# A nanobody interface with a halobacterial PIN domain

The target is a PIN domain-containing protein from Halobacteria.

Target sequence: MVVYLDKESLLARLTTNHRSEQKQAVVDRFFELTGQRAYYVTDAYVVAEVVSAFRSQRGAHEALDLYADIKASDMLVQHGSDPWDEGELSTSPRGVMDAAAEFLAQYPKHDVSLQEAILVLQAKRGDDCLFSFDGPLRSLGRACGVSVYPVTEDVYLGS

Starting nanobody, numbered sequentially along its chain: QVQLVESGGGLVQAGGSLTLSCVASGRTSSIFKVGWFRQAPGKEREFVAAIFTKIDSTNYADSVKGRFTISRDDAKNTVYLQMNSLKPEETAVYYCAAARRPSNNTKTSKYDYWGQGTQVTVSS

Predicted complex (target, then binder):
């Protein structure tokens, strides 16, 4: 399976702190059960946002350590195509943003950012999965036919 | 940067079996999925089966489930398609394809590299 991770889920994959014990147990169980049968994927915009937020909250040294951890992980980082191993001409940065904006126009009641729409659109185009605790993002994924994890009612969906 | 060479095609009677091979060379570490497609005369190229190169996952078209098996040998950079209980309507050119992105999508547009194809002919 191919599983797209949002900002919070990317951090949960790489760290074990700053979460409720119940939420962390859900994350740990999912990655343990899927580890040999899944690719874990995120987008370059998600990485940039996460590292920038870490720099603001924790300082430059910890943000660079987080970026190094992302690079050393098995996480696949994409940008509408394959930004780490470029060779596809069909997805430019503008082309990706235009496609995401058009996608959001079909779902005007969902309160998600353009970056979040890019992530969901990649999962939809791949016929892939989304892992997120964010209520609006989960709602968009379900509405457009993306399989959303975790599915349990024990998931805290508050921001 | 990736070359794909198919082999194992030929003539077989209905109900028979064939094994197709796809040997990959070049920057094979950039490949996340290998698939088989087939194209009969006058028809569009259709998905048959795929295998992910770095995880334990396979996908099959409904028309071949239970009769075809896709497998890989990482030491040889080779993907196999074992075709059993072949039907005359499965006469086609069979293509190997490779993707640089992991995706569950079976569309031809999701594959970056293509072999030249191997003819499979199933006689009645």
């Amino acid at each position: 399976m191919v599983v797209y991770l949002d900002k919070e889920s990317l951090l949960a994959r790489l760290t074990t702190n700053h979460r409720s014990e119940q939420k962390q147990a859900v994350v740990d169980r999912f990655f343990e059960l899927t580890g040999q049968r899944a690719y874990y994927v995120t987008d370059a915009y998600v990485v940039a946002e996460v590292v920038s937020a870490f720099r603001s909250q924790r300082g430059a040294h910890e943000a660079l350590d987080l970026y190094a951890d992302i690079k050393a992980s098995d996480m696949l980082v994409q940008h509408g195509s394959d930004p780490w191993d470029e060779g596809e001409l069909s997805t430019s940065p503008r082309g990706v943003m235009d496609a995401a904006a058009e996608f959001l126009a079909q779902y005007p009641k969902h309160d998600v950012s353009l970056q979040e729409a890019i992530l969901v659109l990649q999962a939809k185009r791949g016929d892939d999965c989304l892992f997120s605790f964010d209520g609006p993002l989960r709602s968009l994924g379900r509405a457009c036919g993306v399989s959303v994890y975790p599915v349990t009612e024990d998931v805290y969906l508050g921001s | 940067q990736v070359q794909l060479v198919e082999s194992g095609g030929g003539l077989v009677q209905a109900g028979g079996s064939l094994t197709l091979s796809c040997v990959a060379s070049g920057r094979t570490s950039s490949i996340f999925k290998v698939g088989w497609f087939r194209q009969a005369p006058g028809k569009e190229r259709e998905f048959v089966a795929a295998i992910f190169t770095k995880i334990d996952s396979t996908n099959y078209a409904d028309s071949v489930k239970g009769r075809f098996t896709i497998s890989r040998d990482d030491a040889k950079n080779t993907v196999y398609l074992q075709m059993n209980s072949l039907k005359p309507e499965e006469t086609a050119v069979y293509y190997c394809a490779a993707a640089r992105r992991p995706s569950n999508n079976t569309k031809t547009s999701k594959y970056d590299y293509w072999g030249q194809g191997t003819q499979v002919t199933v006689s009645s």

All structures and binding effects described here are predicted by computation, and none has been measured in a laboratory.

## The CDR3 loop

The first variant, S103D, is predicted to diminish binding greatly relative to the starting design, which remains the baseline. The binder's Ser103 forms a hydrogen bond to the backbone of target Gly126, whereas with aspartate there the nanobody finds no reliable placement on the target. One plausible reason is that a carboxylate cannot donate a hydrogen bond as the small serine hydroxyl can.

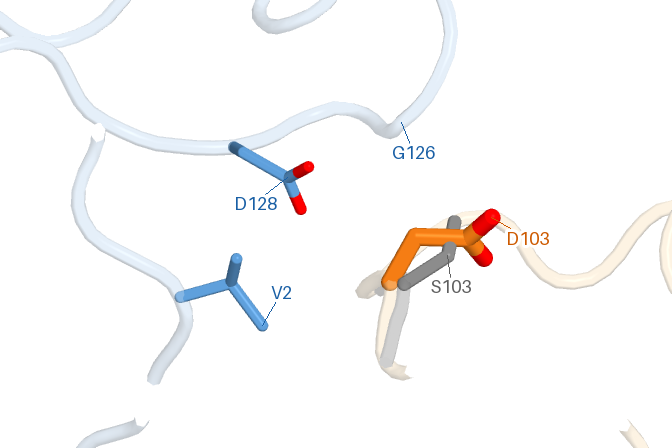
S103D beside target Val2, Gly126 and Asp128, with the old side chain in gray, the new one in orange and target residues in blue. These views use one predicted model apiece and draw its polar contacts as dashes; a bond that most other predictions lack is treated as absent in the text.

S109R is predicted to be tolerated, with binding essentially unchanged. Ser109 of CDR3 has no consistent contact with the target, while the longer arginine reaches target Asp85 and forms a salt bridge. Such a pair may gain little because both charges are already well solvated by water. The substitution is not carried forward.

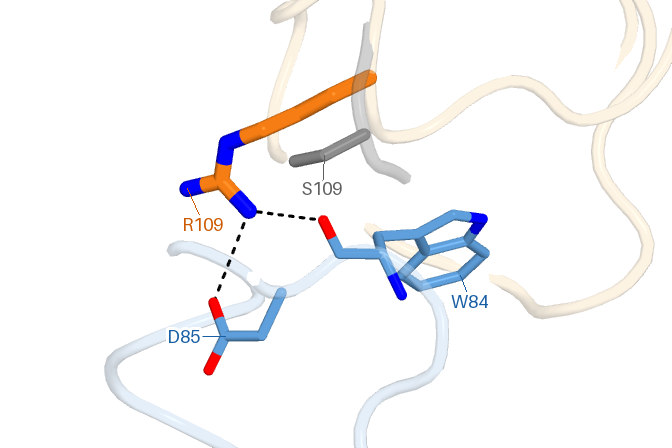
S109R with target Trp84 and Asp85.

With N105Q, predicted binding is much weaker. The binder's Asn105 hydrogen bonds to the backbone of target Arg125, and it both rests against target Gly126 and bonds to it backbone to backbone. Glutamine offers the same amide one carbon farther out, yet no convincing complex is modelled, which suggests that reach matters as well as chemistry.

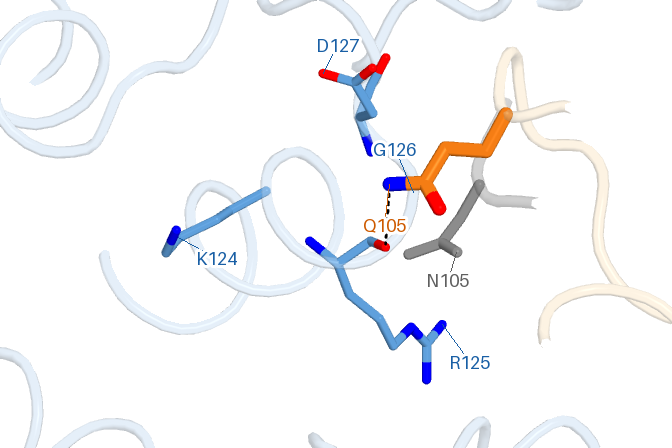
N105Q alongside the target segment from Lys124 to Asp127.

## CDR1 and CDR3, facing target Tyr39 and Gly126

F32I comes out far behind in the prediction. Phe32, in CDR1, lies against target Tyr39 and Leu76, and its backbone forms a hydrogen bond to that tyrosine. Isoleucine is also hydrophobic, but it leaves the binding geometry uncertain, so this patch appears to distinguish between nonpolar shapes.

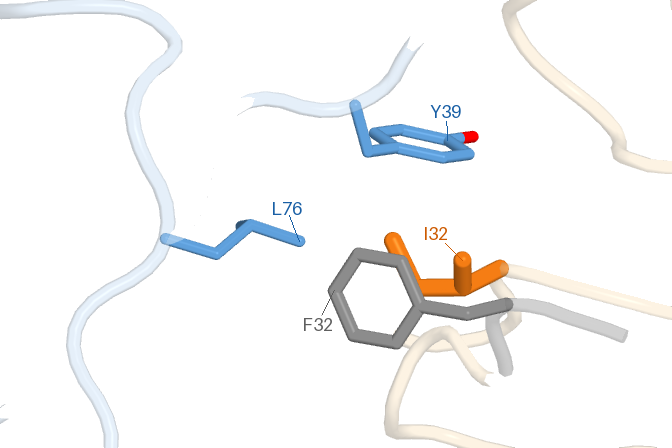
F32I with target Tyr39 and Leu76.

Back in CDR3, N104L is predicted to be severely damaging. The binder's Asn104 uses its backbone to hydrogen bond with target Gly126 and Asp128, and it leans on target Asp127. Leucine could in principle preserve those backbone bonds, but the variant has no dependable bound arrangement. A nonpolar side chain may suit this acidic stretch poorly, or asparagine may help shape the loop.

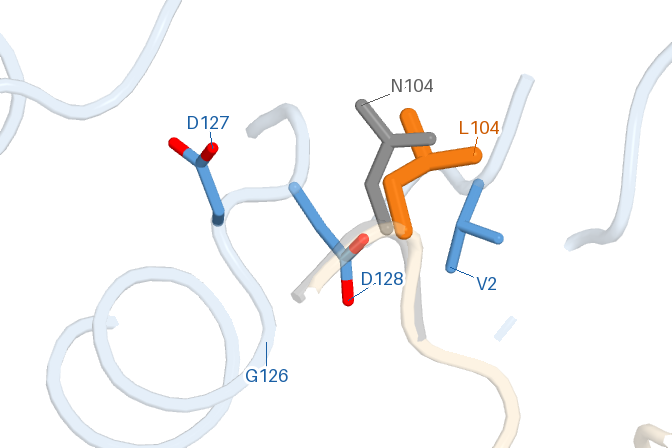
N104L near target Val2, Gly126, Asp127 and Asp128.

Predicted binding is also far weaker with S103Y. A large aromatic ring replaces the binder serine that bonds to the backbone of target Gly126, and the nanobody can no longer be positioned with confidence. Tyrosine does carry a hydroxyl, but it probably sits too far out, on too bulky a support, to do the same job.

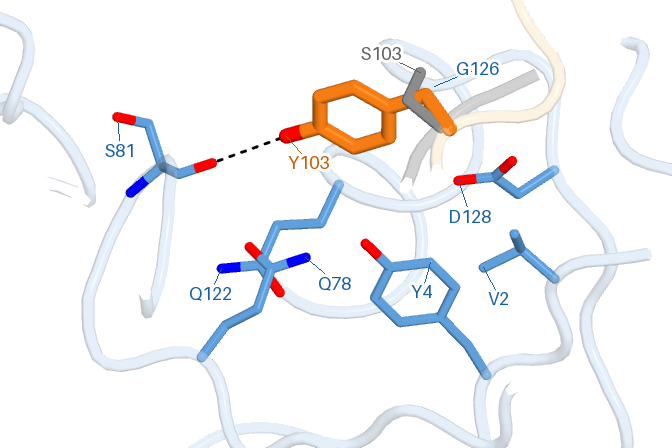
S103Y among target residues including Val2, Tyr4, Gln78, Gln122 and Gly126.

F32V is predicted to diminish binding sharply. The CDR1 ring that meets target Tyr39 and Leu76 gives way to a short side chain, and no well-defined complex emerges. Valine and isoleucine both branch at the beta carbon, right beside the backbone, so they may crowd the loop while reaching the target poorly.

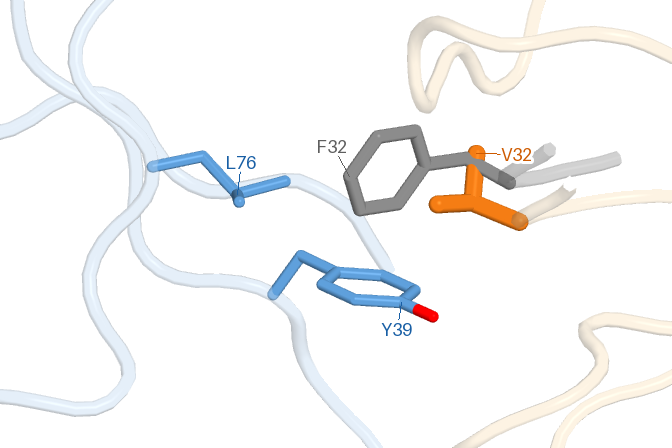
F32V beside target Tyr39 and Leu76.

The N105H variant falls far behind the baseline in the prediction. Histidine can donate and accept hydrogen bonds, but there is no trustworthy model of it taking over the asparagine's contacts with target Arg125 and Gly126. Together with the glutamine result, this suggests that binder position 105 has little use for larger side chains, even polar ones.

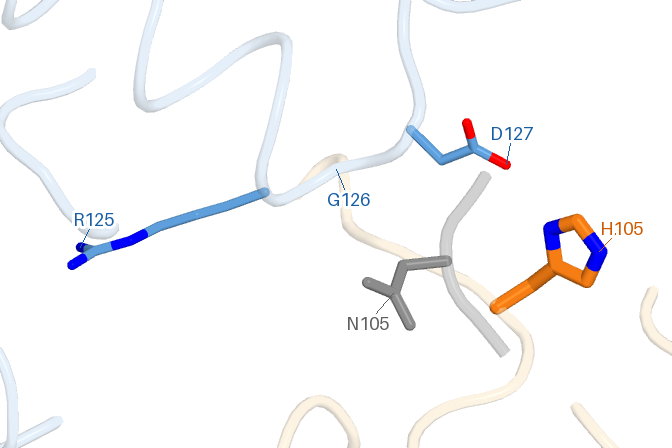
N105H laid onto the baseline's pose, with target Arg125, Gly126 and Asp127.

## The CDR3 flank and CDR2

K110M is predicted to boost binding, and it becomes the new baseline. Lys110 of CDR3 only grazes target Arg125, and methionine makes similarly light contact with target Trp84, Arg125 and Gly126. Elsewhere, the backbone hydrogen bond from binder Phe32 to target Tyr39 is lost. These contacts do not readily explain the gain, although removing a positive charge near an arginine may relieve some repulsion.

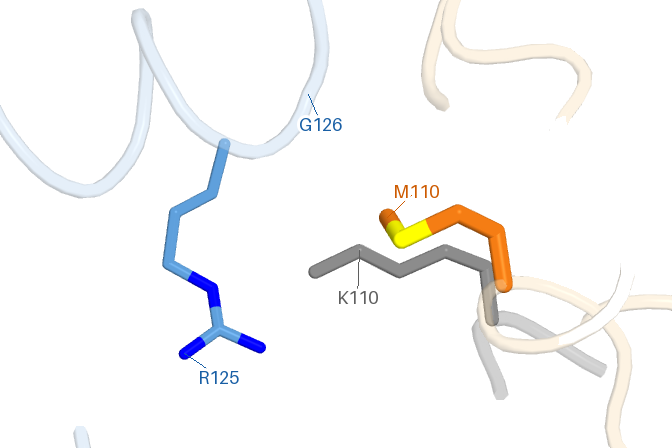
K110M with target Arg125 and Gly126.

On this baseline, K54L is predicted to be highly damaging. Lys54 of CDR2 lies against target Tyr39 and hydrogen bonds to it through the binder's backbone. With leucine, the nanobody's placement becomes unreliable. The old contacts give no clear reason, since neither kind obviously requires the lysine's charge.

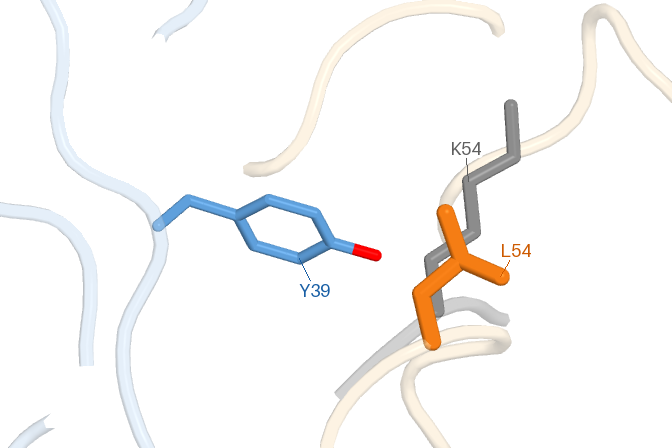
K54L next to target Tyr39.

## The central stretch of CDR3

Predicted binding is weaker with N105G, so the asparagine stays. Glycine preserves the backbone-to-backbone hydrogen bond with target Gly126, but gives up the packing there and the bond to target Arg125. The neighboring binder residue Asn104 gains contact with target Met1 and Val2, including a hydrogen bond to the Val2 backbone, apparently without making up the loss. A smaller residue seems less disruptive here than a larger one.

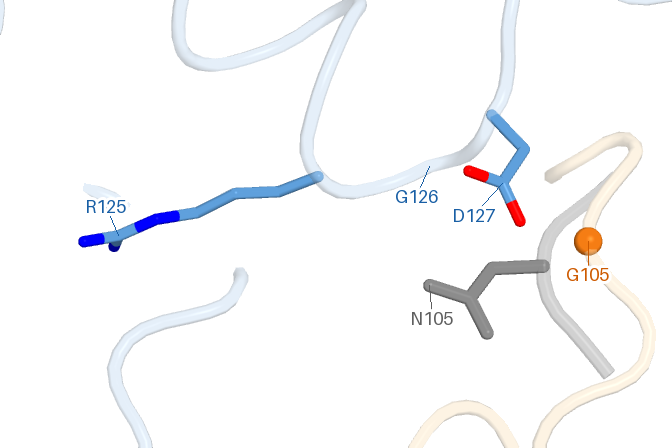
N105G beside target Arg125, Gly126 and Asp127.

S103T comes out behind in the prediction. In the current baseline, binder Ser103 simply rests on target Gly126, while threonine forms a hydrogen bond to that residue's backbone. Binder Met110 also settles against target Arg125, but binder Arg101 now lies close to the same positive charge. That repulsion, or the bulk of the extra methyl group, may outweigh the new contacts.

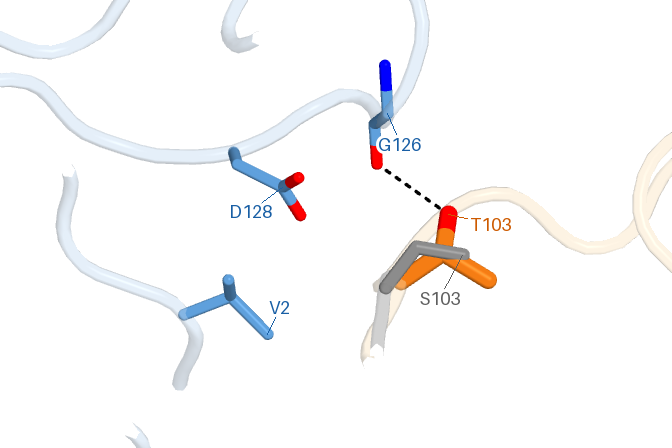
S103T with target Val2, Gly126 and Asp128.

N104Y is predicted to diminish binding by a wide margin. The baseline holds the backbone of binder Asn104 to target Gly126 and Asp128 through hydrogen bonds, whereas the tyrosine variant yields no credible docking arrangement. As with leucine, the side chain may be affecting whether the loop can present its backbone to the target.

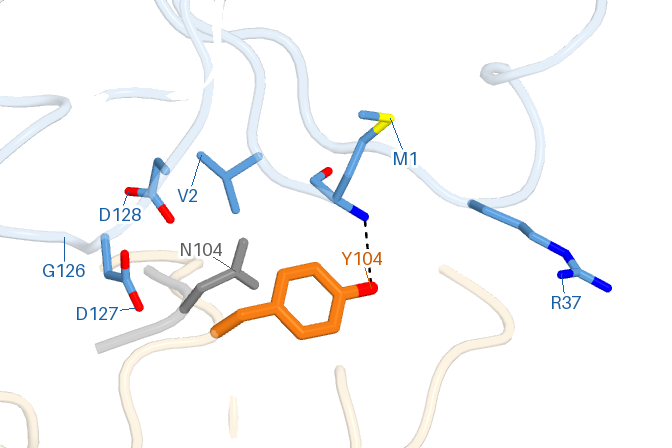
N104Y among target Met1, Val2, Arg37 and Gly126 to Asp128.

With R101G, predicted binding is far weaker. The binder's Arg101 hydrogen bonds to target Gln78 and lies against both Gln78 and Trp84. Glycine removes the whole side chain, and the modelled complex becomes uncertain. Lost contacts and a more flexible CDR3 could each contribute, and this variant cannot separate them.

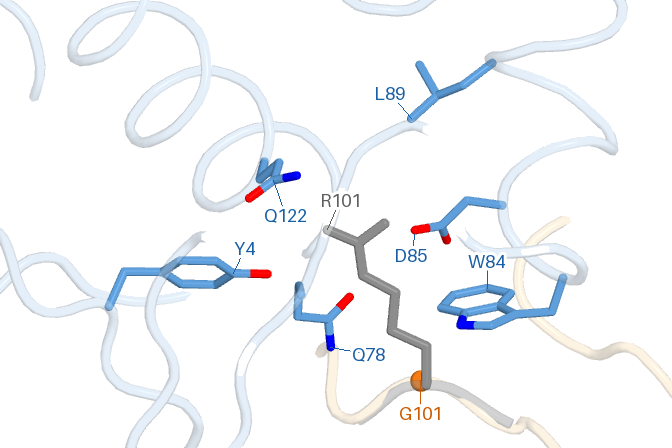
R101G laid onto the baseline's pose, with target residues including Tyr4, Gln78, Trp84 and Asp85.

## CDR1 and CDR2 around target Tyr39

F32L comes out ahead in the prediction and joins K110M in the baseline. Leucine keeps the contacts that binder Phe32 makes with target Tyr39 and Leu76, and the backbone hydrogen bond to Tyr39 returns. An aromatic ring therefore seems unnecessary. Leucine, like phenylalanine, is unbranched at the beta carbon, which may let it reach this patch without straining the loop.

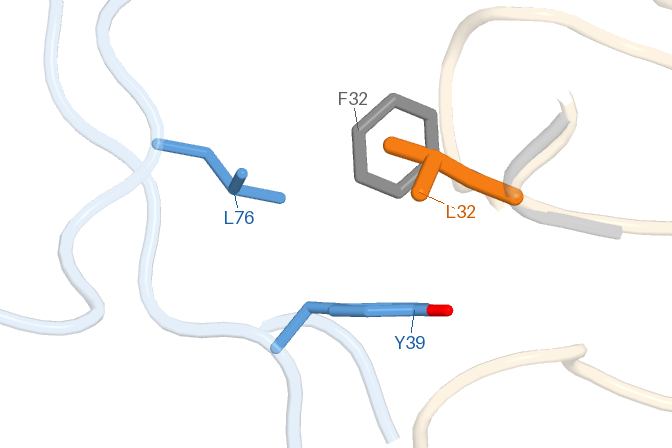
F32L with target Tyr39 and Leu76.

I55K is predicted to be advantageous, and it too is carried forward. Ile55 of CDR2 lies along target Arg37, Ala38 and Tyr39. Lysine retains that packing, extends it to target Gln36, hydrogen bonds to the target backbone at Gly35 and Ala38, and forms a salt bridge with target Asp74. Binder Phe52 also gains contact with target Met1. The likely explanation is that lysine's hydrocarbon stem stands in for isoleucine while its charged tip finds polar partners.

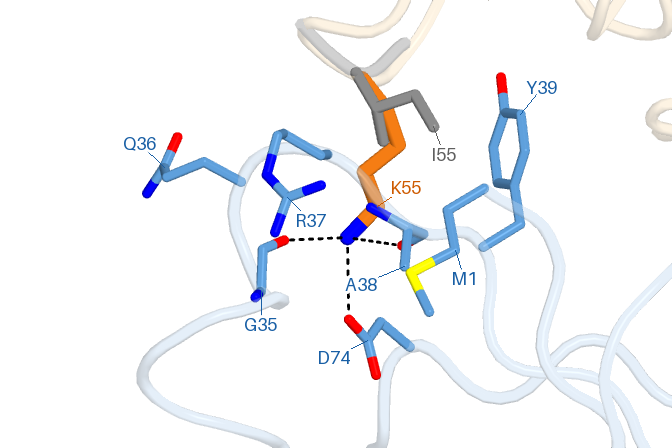
I55K with target Met1, Gly35 to Tyr39, and Asp74.

## Backbone contacts from CDR3 and CDR1

For N104K, predicted binding is much weaker than for the baseline. Binder Asn104 still makes its backbone hydrogen bonds to target Gly126 and Asp128, but with lysine no reliable binding mode is found, despite the nearby acidic residues. Aliphatic, aromatic and positively charged replacements all fare badly, which points to a structural role for asparagine, a residue well suited to tight turns.

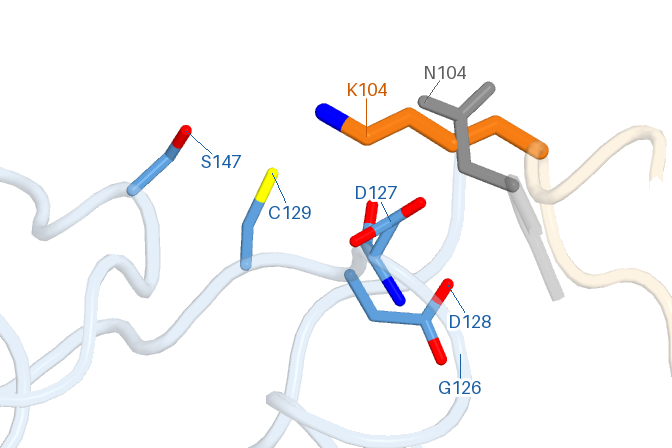
N104K near target Gly126 to Cys129 and Ser147.

L32I is predicted to be strongly damaging, so leucine is retained. Isoleucine still touches target Tyr39, but loses the backbone hydrogen bond to it and the contact with target Leu76. Binder Phe52 also parts from target Met1. Because leucine and isoleucine are isomers, the comparison supports the idea that the location of the branch matters at this position.

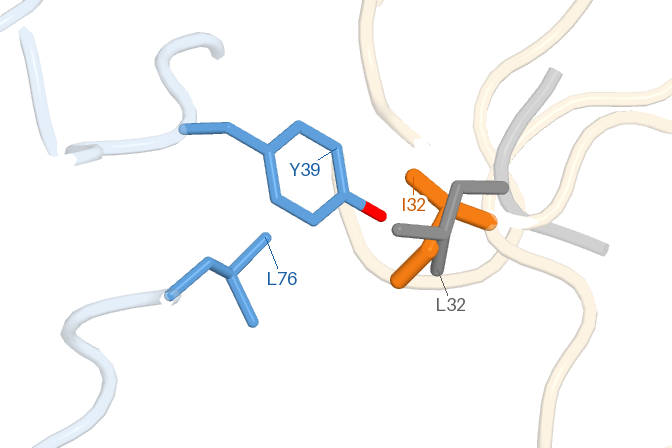
L32I beside target Tyr39 and Leu76.

## The interface as a whole

The best design overall is F32L/I55K/K110M. Its predicted binding is far stronger than that of the starting nanobody, and its interface is modelled with confidence.

Final sequence: QVQLVESGGGLVQAGGSLTLSCVASGRTSSILKVGWFRQAPGKEREFVAAIFTKKDSTNYADSVKGRFTISRDDAKNTVYLQMNSLKPEETAVYYCAAARRPSNNTKTSMYDYWGQGTQVTVSS

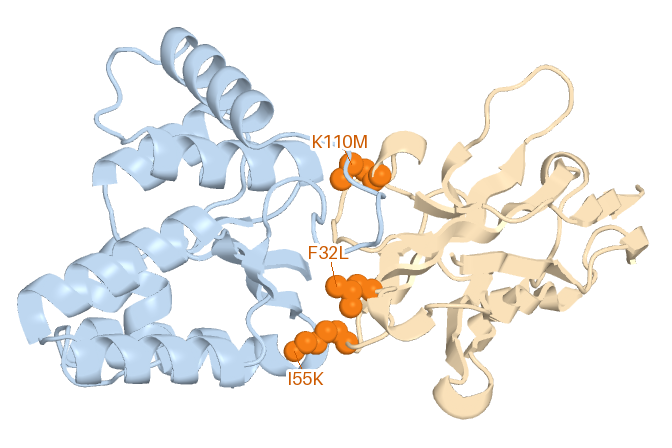
The final complex, with the target in pale blue, the binder in pale orange and the side chains of F32L/I55K/K110M as orange spheres.

The predictions favor a binder that surrounds target Tyr39 using all three CDR loops. Binder Leu32, Phe52, Lys54, Lys55 and Pro102 lie against it, and the backbones of binder residues 32, 53 and 54 hydrogen bond to it. Position 32 does best with a hydrophobic side chain unbranched at the beta carbon, with leucine ahead of phenylalanine. Position 55 favors lysine, which can both pack and reach the target backbone and Asp74. Position 54 favors lysine over leucine, for reasons that remain unclear.

In CDR3, the predictions favor Arg101 against target Gln78, and the compact polar run of Ser103, Asn104 and Asn105 along the target from Arg125 to Asp128. Much of this contact involves backbone atoms, yet no tested replacement at these binder positions matches the original. At binder position 110, near target Arg125, neutral methionine is preferred to lysine.

The changes to avoid, according to the predictions, are beta branching at binder position 32, larger side chains at 103 to 105, and trimming 101 or 105 to glycine. An added salt bridge, as at position 109, need not improve predicted binding. Added charge fares best where it comes with packing and hydrogen bonds to the target, as it does at position 55.